Side-chain requirements for a minibinder against Gp2

The site on Gp2 poses a mixed chemical problem. Its nonpolar side chains, spread over a helix and several loops, lie among many acidic residues and a few basic ones, so a binder must cover hydrophobic surface while leaving nearby charges paired or solvated. Variants of an 87-residue minibinder were ranked against this site. All structures and binding effects described here were computed rather than measured.

Target sequence: MTIATTDSGNSNSSQNENSRFSELMEKLKGNKISNSQLREEVFNILLDDATESPSTGNYYTFEYDPKFADRLKEWDQYPLVYAMEYKKDNLIGANIHYIRGTNSRLKALNNKRFPKRTLRQYIPKNADRIFFEIKEDEVQLLSTLPIEKFHRNR

Starting binder sequence: DKLIRAVIKFLRENEEKIVRIAESLGYKDLLVFHYYFHKGAIRTVRYFQRKGAKESDVKELIEVYEKILERMKEVIAKKFKEREANQ

Predicted starting complex, target first:
């Protein structure tokens, strides 16, 4: 939330109809923006929604660097995570980018039920303790944007 | 109120210096700097609202903070792009 968010009117209704991300989707469909440019714009939009402490039951995206401990497997540099629980200080969540297909993602989001294969453990230091909270009314659209960047250790 | 006016003056006088500091930081340090600057701005505006500061002064304070924050976001976007290109 920015500093000057108070409008006299029904700005909440306008925000719901005109998502901050819908214009990016139109640019993407028109081939007017690359995936890298899309990531830049998405993370810039979200800068005001940063937190050091993700809460379970909410959605987050962030830049993650797993260091050598987890680089033996495929990993996503820009995960989109449903925060499920904490094991000690580490966040356990479902990375929605591991769900293939828009319809399957929307179903998982509606039911808040995520396949076990999407679960990852995130060490907050590896995200520099900066997590961007995604509003629930924006997460469906954001889940359709190709911000993920997968890396393989092979 | 004298205090809110002093804060507005301070921010205007130091806008360029704050942006130059942002430009000197690495991407991750800049994210942390922006995070705390933004939180501080919100707390300061809320403080003056609760103290009954004149609405025009509160609006002006918000505008000054938002200008600095927007310039910091431009720097962040540039550093993000540079970082992506080097990966």
């Amino acid at each position: 939330m920015t500093i000057a968010t108070t409008d006299s009117g029904n700005s909440n209704s306008s925000q719901n109809e005109n998502s901050r991300f819908s214009e990016l989707m139109e640019k993407l469909k028109g081939n007017k923006i690359s995936n890298s440019q899309l990531r830049e714009e998405v993370f810039n939009i979200l800068l005001d929604d940063a937190t050091e402490s993700p809460s379970t039951g909410n959605y987050y995206t962030f830049e993650y660097d797993p260091k050598f401990a987890d680089r033996l497997k495929e990993w996503d540099q820009y995960p989109l995570v449903y925060a499920m629980e904490y094991k000690k200080d580490n966040l356990i969540g479902a990375n929605i980018h591991y769900i293939r297909g828009t319809n399957s993602r929307l179903k998982a989001l509606n039911n808040k039920r995520f396949p076990k294969r999407t679960l990852r453990q995130y060490i907050p230091k590896n995200a520099d303790r900066i997590f961007f909270e995604i509003k629930e009314d924006e997460v469906q659209l954001l889940s359709t944007l190709p911000i993920e960047k997968f890396h393989r250790n092979r | 109120d004298k205090l809110i006016r002093a804060v507005i003056k301070f921010l205007r006088e130091n806008e360029e210096k704050i942006v130059r500091i942002a430009e000197s930081l690495g991407y991750k340090d800049l994210l942390v700097f922006h995070y705390y600057f933004h939180k501080g701005a919100i707390r300061t505006v809320r403080y003056f609202q609760r103290k009954g500061a004149k609405e025009s002064d509160v609006k002006e304070l918000i505008e000054v903070y938002e200008k600095i924050l927007e310039r910091m976001k431009e720097v962040i976007a540039k550093k993000f792009k540079e970082r992506e290109a080097n990966q």

The starting binder met Gp2 through helices 2 and 3 and its C-terminal residue. Each trial was built on and compared with the reference, the best design up to that point. Mutations always refer to the binder.

In trial 1, E84Q in helix 3 was predicted to be severely damaging. The glutamate had formed salt bridges with target R39 and K149, and had both touched and hydrogen-bonded to target Y78. The variant could not be placed reliably. Because glutamine keeps roughly the same shape, the missing charge was the likely cause.

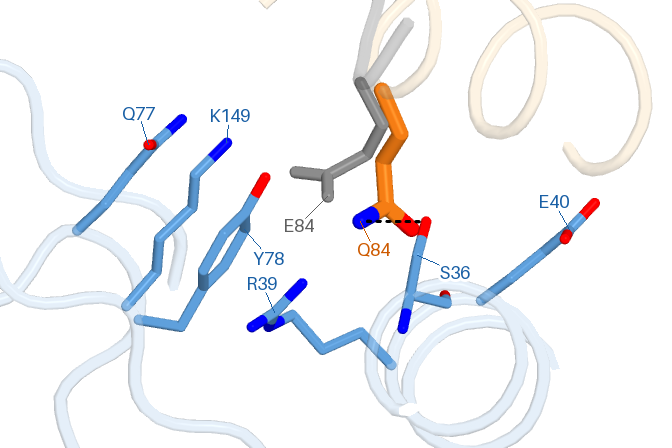
E84Q near target R39, Y78 and K149, with the old side chain gray, the new one orange and target residues blue. Only one of the repeated predictions is pictured each time, with dashes for its possible hydrogen bonds; only those that persist from model to model count as bonds in the text.

Trial 2, E84L, was expected to give a weaker binder. Leucine can reproduce neither the salt bridges nor the hydrogen bond, and the binding geometry was again uncertain. The contacts did not explain why it cost less than glutamine.

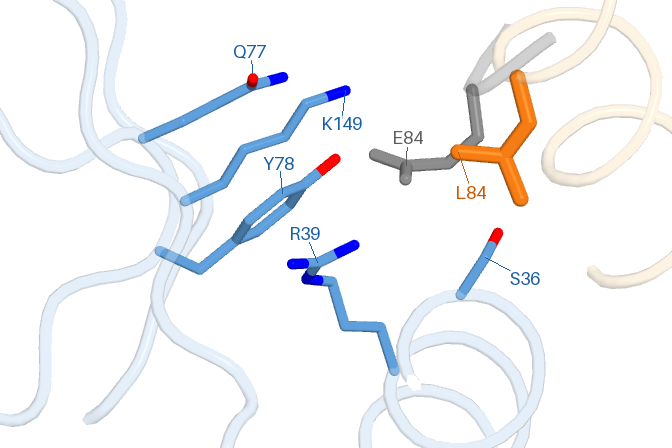
E84L laid onto the earlier design's pose, near target R39, Y78 and K149.

Y35T in helix 2, trial 3, was predicted to be advantageous and entered the reference. Tyrosine had rested against target A50, T51, E52 and I130, whereas threonine touched only A50. Binder L31 now reached target I130, although binder E84 lost its salt bridge to target K149. The smaller residue may have let the helix settle more favorably.

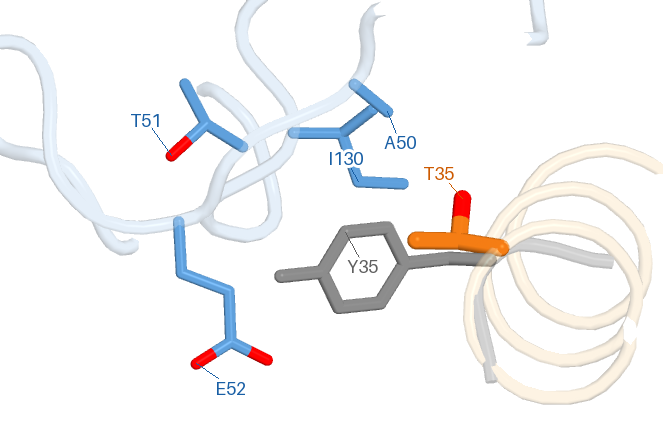
Y35T with target A50, T51, E52 and I130.

Trial 4, E66R in helix 3, was predicted to be tolerated without benefit and was not kept. Arginine retained the contact with target M1, but it and binder L69 no longer touched target I3. The sign of the charge appeared to matter little here.

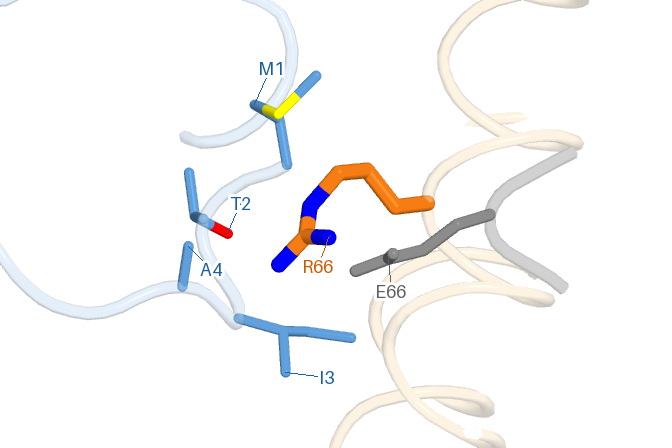
E66R beside target M1, T2, I3 and A4.

A weaker binder was expected from F80M in trial 5. This helix 3 phenylalanine had lain against target R39, E40, F43 and Y78, of which methionine reached only E40 and F43. Binder A77 and K81 also lost contact with target E40, and the backbone of binder K73 lost its hydrogen bond to target N44. A flexible chain probably filled the space less well than a broad ring.

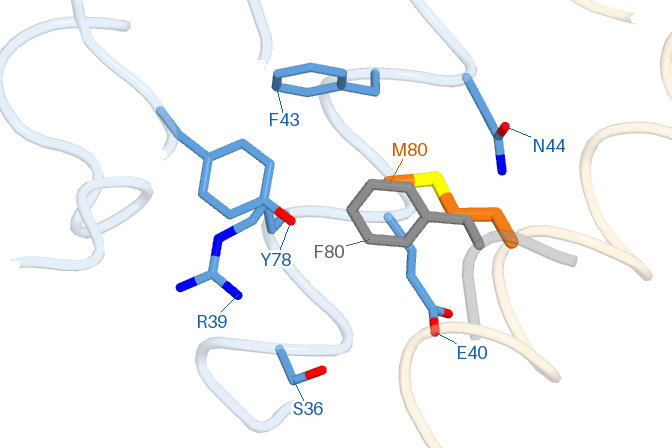
F80M among target R39, E40, F43 and Y78.

In trial 6, Q87E at the C terminus was predicted to be damaging. Hydrogen bonds to target Q77 and K149 gave way to a salt bridge with K149, which also paired with binder E84. Binder H38 gained a hydrogen bond to the target T2 backbone, while binder K73 lost its bond to target N44. These mixed changes offered no clear explanation.

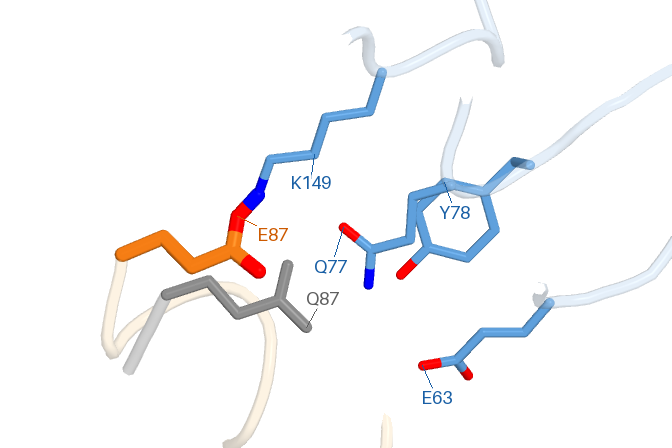
Q87E near target Q77 and K149.

Trial 7, L31S in helix 2, was expected to produce a much weaker binder. Leucine had covered target I130, and with serine no dependable arrangement of the complex emerged. A short polar side chain presumably could not replace that hydrophobic contact.

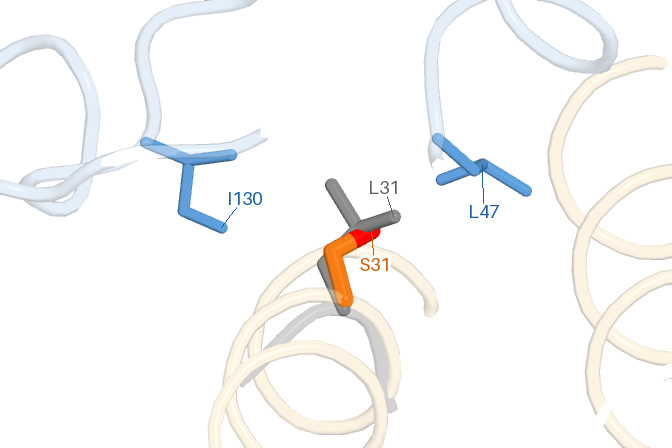
L31S with target L47 and I130.

The helix 2 pair K28N/T35V, trial 8, was predicted to be highly damaging. Lysine had formed a salt bridge with target D128 and threonine had touched target A50, but the variant's placement was uncertain. Loss of the charge pair was a plausible cause, though it could not be separated from loss of the threonine hydroxyl.

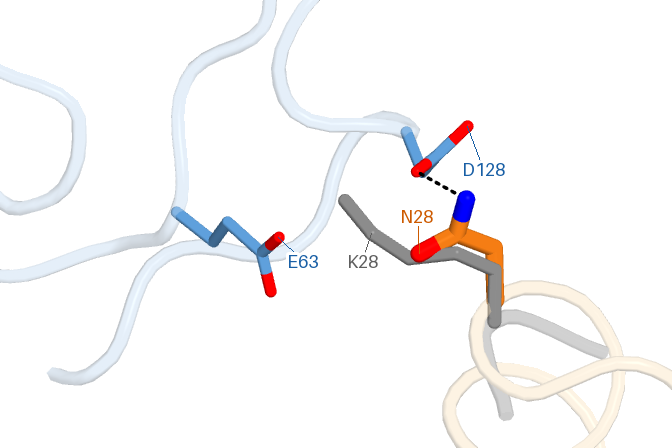
K28N near target E63 and D128.

With E84F in trial 9, a far weaker binder was expected. In the reference, glutamate paired with target R39 and hydrogen-bonded to target S36 and Y78; phenylalanine gave no reliable complex. Like glutamine and leucine, it lacks a carboxylate, which suggested that this polar cluster favored an acid.

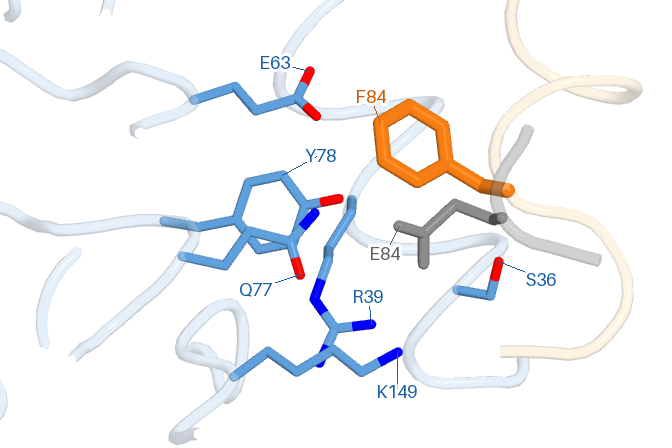
E84F among target S36, R39, Y78 and K149.

Trial 10, H34F/Y36R in helix 2, was predicted to be advantageous, and both mutations were carried forward. Phenylalanine kept histidine's contact with target L47 using a less polar ring, and arginine replaced a hydrogen bond to target E52 with a salt bridge. Binder T35 reached target I130, while binder H38 and K39 gained hydrogen bonds to the target T2 backbone and T51, respectively. Both substitutions suited their partners chemically, but neither was tested alone.

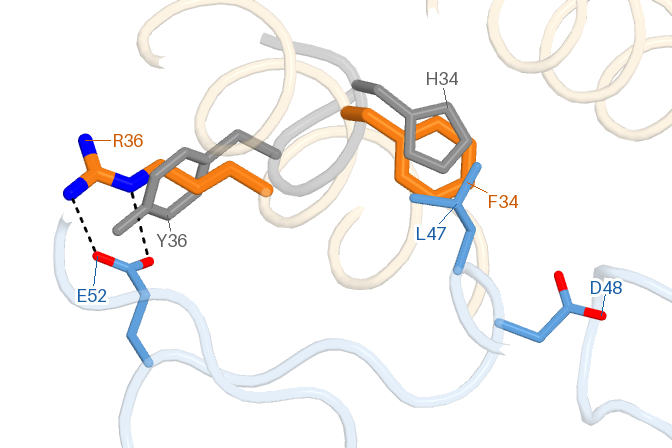
H34F/Y36R with target L47, D48 and E52.

K81R in helix 3, trial 11, was expected to yield a stronger binder and joined the reference. Lysine had only leaned on target E40, whereas arginine added a salt bridge, perhaps through the reach of its guanidinium group. Farther away, binder A41 gained contact with target I3, and binder E66 hydrogen-bonded to the I3 backbone.

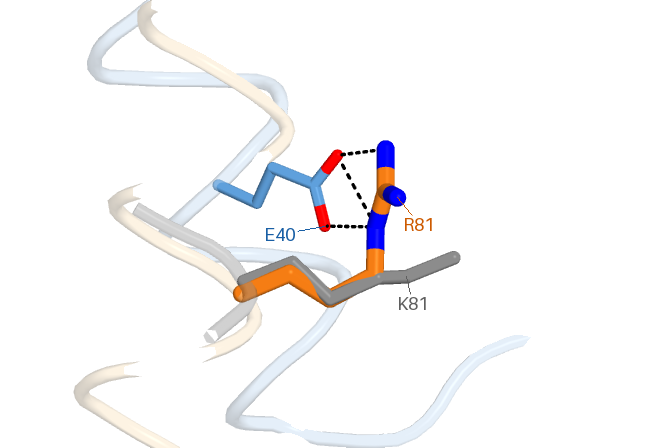
K81R beside target E40.

In trial 12, E70N in helix 3 was predicted to be neutral, leaving the reference unchanged. Glutamate had no persistent partner on the target, and asparagine only grazed target T2. Binder L69 and K73 gained contacts with T2 while binder A41 left target I3, consistent with a minor rearrangement at the interface edge.

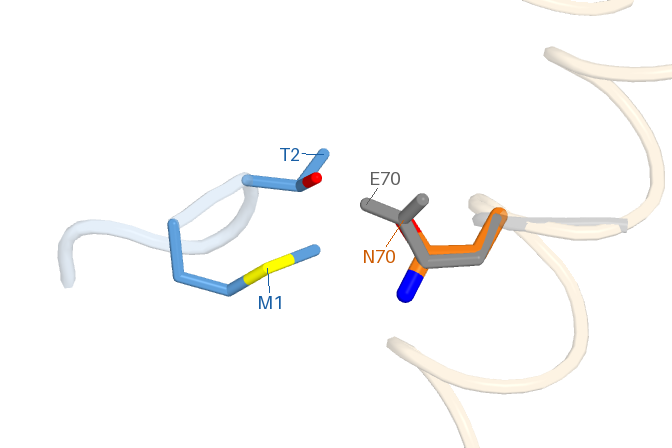
E70N near target M1 and T2.

Trial 13, A77S in helix 3, was predicted to be tolerated but was not retained. Serine preserved the contact with target E40 and hydrogen-bonded to target N44, while the binder K73 backbone lost its bond to N44. One hydrogen bond may simply have replaced another.

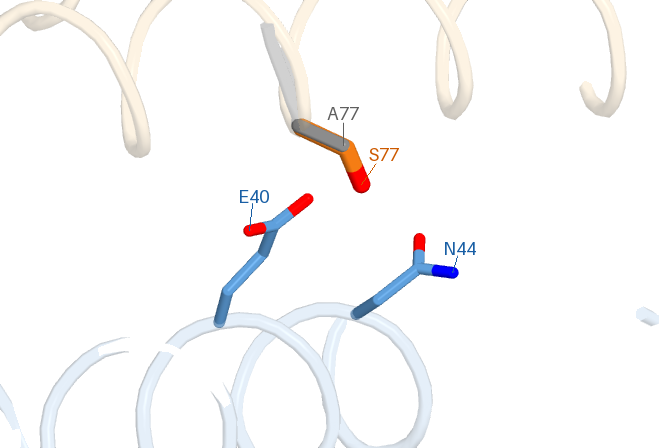
A77S with target E40 and N44.

A much weaker binder was expected from V32E/R83Q in trial 14. In helix 2, glutamate abandoned valine's contact with target I130; in helix 3, glutamine reduced a salt bridge with target E63 to a hydrogen bond. Binder T35 also left target A50 and I130, and binder R36 lost its pairing with target E52. An acid facing nonpolar surface may have dislodged helix 2, but each mutation's share was unresolved.

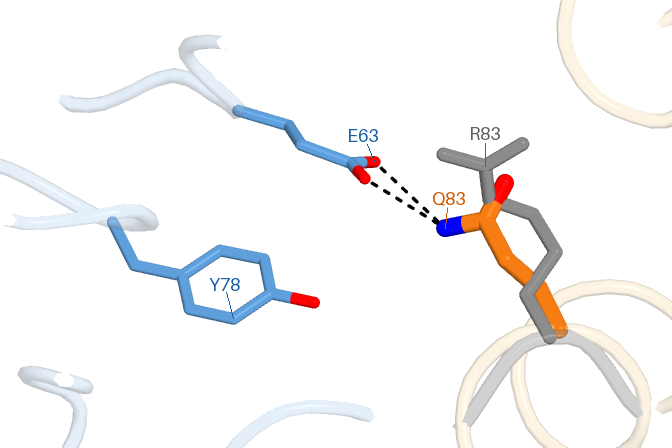
R83Q near target E63 and Y78.

I62V in helix 3, trial 15, was predicted to make little difference and was not adopted. Both side chains only brushed target I3, so the extra carbon probably contributed little. Binder A41 lost its contact with I3 at no evident cost.

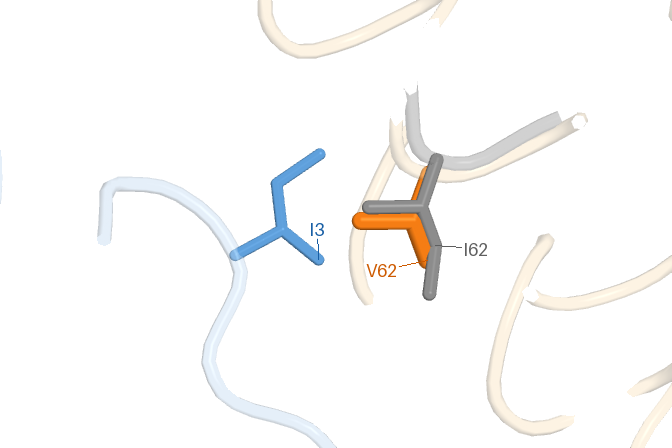
I62V beside target I3.

In trial 16, F80Q/Q87Y was predicted to be severely damaging. Binder Q80 kept target E40 and hydrogen-bonded to N44 but lost R39, F43 and Y78, while the terminal tyrosine gave up the bond to target K149. Binder A77 and R81 lost packing against target E40, binder K73 lost its bond to N44, and binder E84 approached the like-charged E40. The outcome agreed with the cost of removing the ring in F80M, although Q87Y may also have contributed.

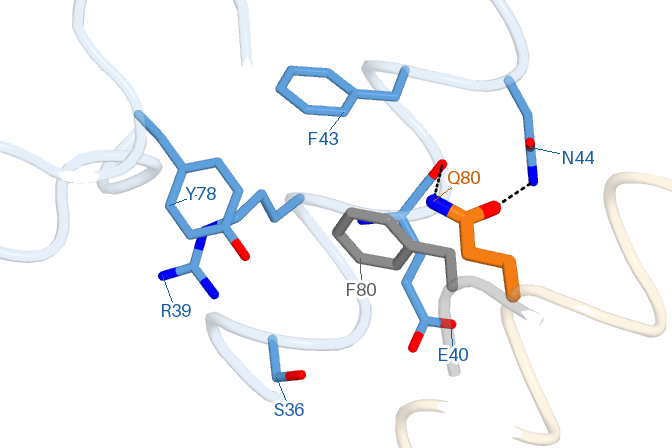
F80Q among target R39, E40, F43, N44 and Y78.

Trial 17, E66S in helix 3, was predicted to be tolerated and did not displace the reference. Glutamate had packed against and hydrogen-bonded to target T2 and I3, whereas serine merely skimmed the target's N terminus, and binder A41 lost contact with I3. Together with E66R, this suggested that those contacts were dispensable.

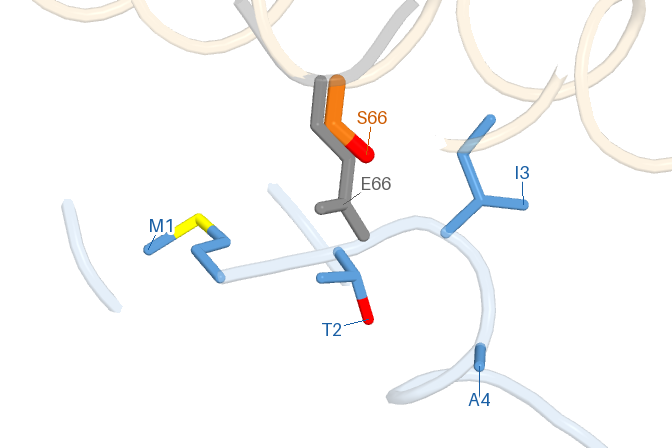
E66S beside target M1, T2, I3 and A4.

The best design overall carried H34F/Y35T/Y36R/K81R. Its interface was modelled with confidence, and it was expected to be a much stronger binder than the start.

Final binder sequence: DKLIRAVIKFLRENEEKIVRIAESLGYKDLLVFFTRFHKGAIRTVRYFQRKGAKESDVKELIEVYEKILERMKEVIAKKFREREANQ

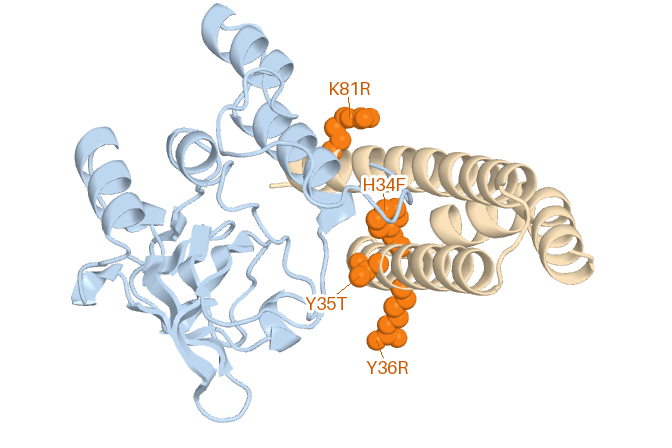
The final complex, with Gp2 pale blue, the binder pale orange and side chains that differ from the start as orange spheres.

Against Gp2, the predictions favored hydrophobic contacts bordered by complementary charges. On binder helix 3, this meant an aromatic ring at 80 against target F43 and Y78, a carboxylate at 84 facing target R39, and arginine at 81 for target E40, followed by glutamine at terminal position 87. On helix 2, it meant leucine at 31 against target I130, threonine rather than tyrosine at 35, and the combination of F34 on target L47 with R36 opposite target E52. Support for keeping binder K28, V32 and R83 came only from paired mutations.

Binder positions 62, 66 and 70, near the target's N terminus, accepted the substitutions tried, as did 77. The predictions disfavored removing the acid at 84, the ring at 80 or the hydrophobic side chain at 31, and also disfavored glutamate at 87 despite its added salt bridge.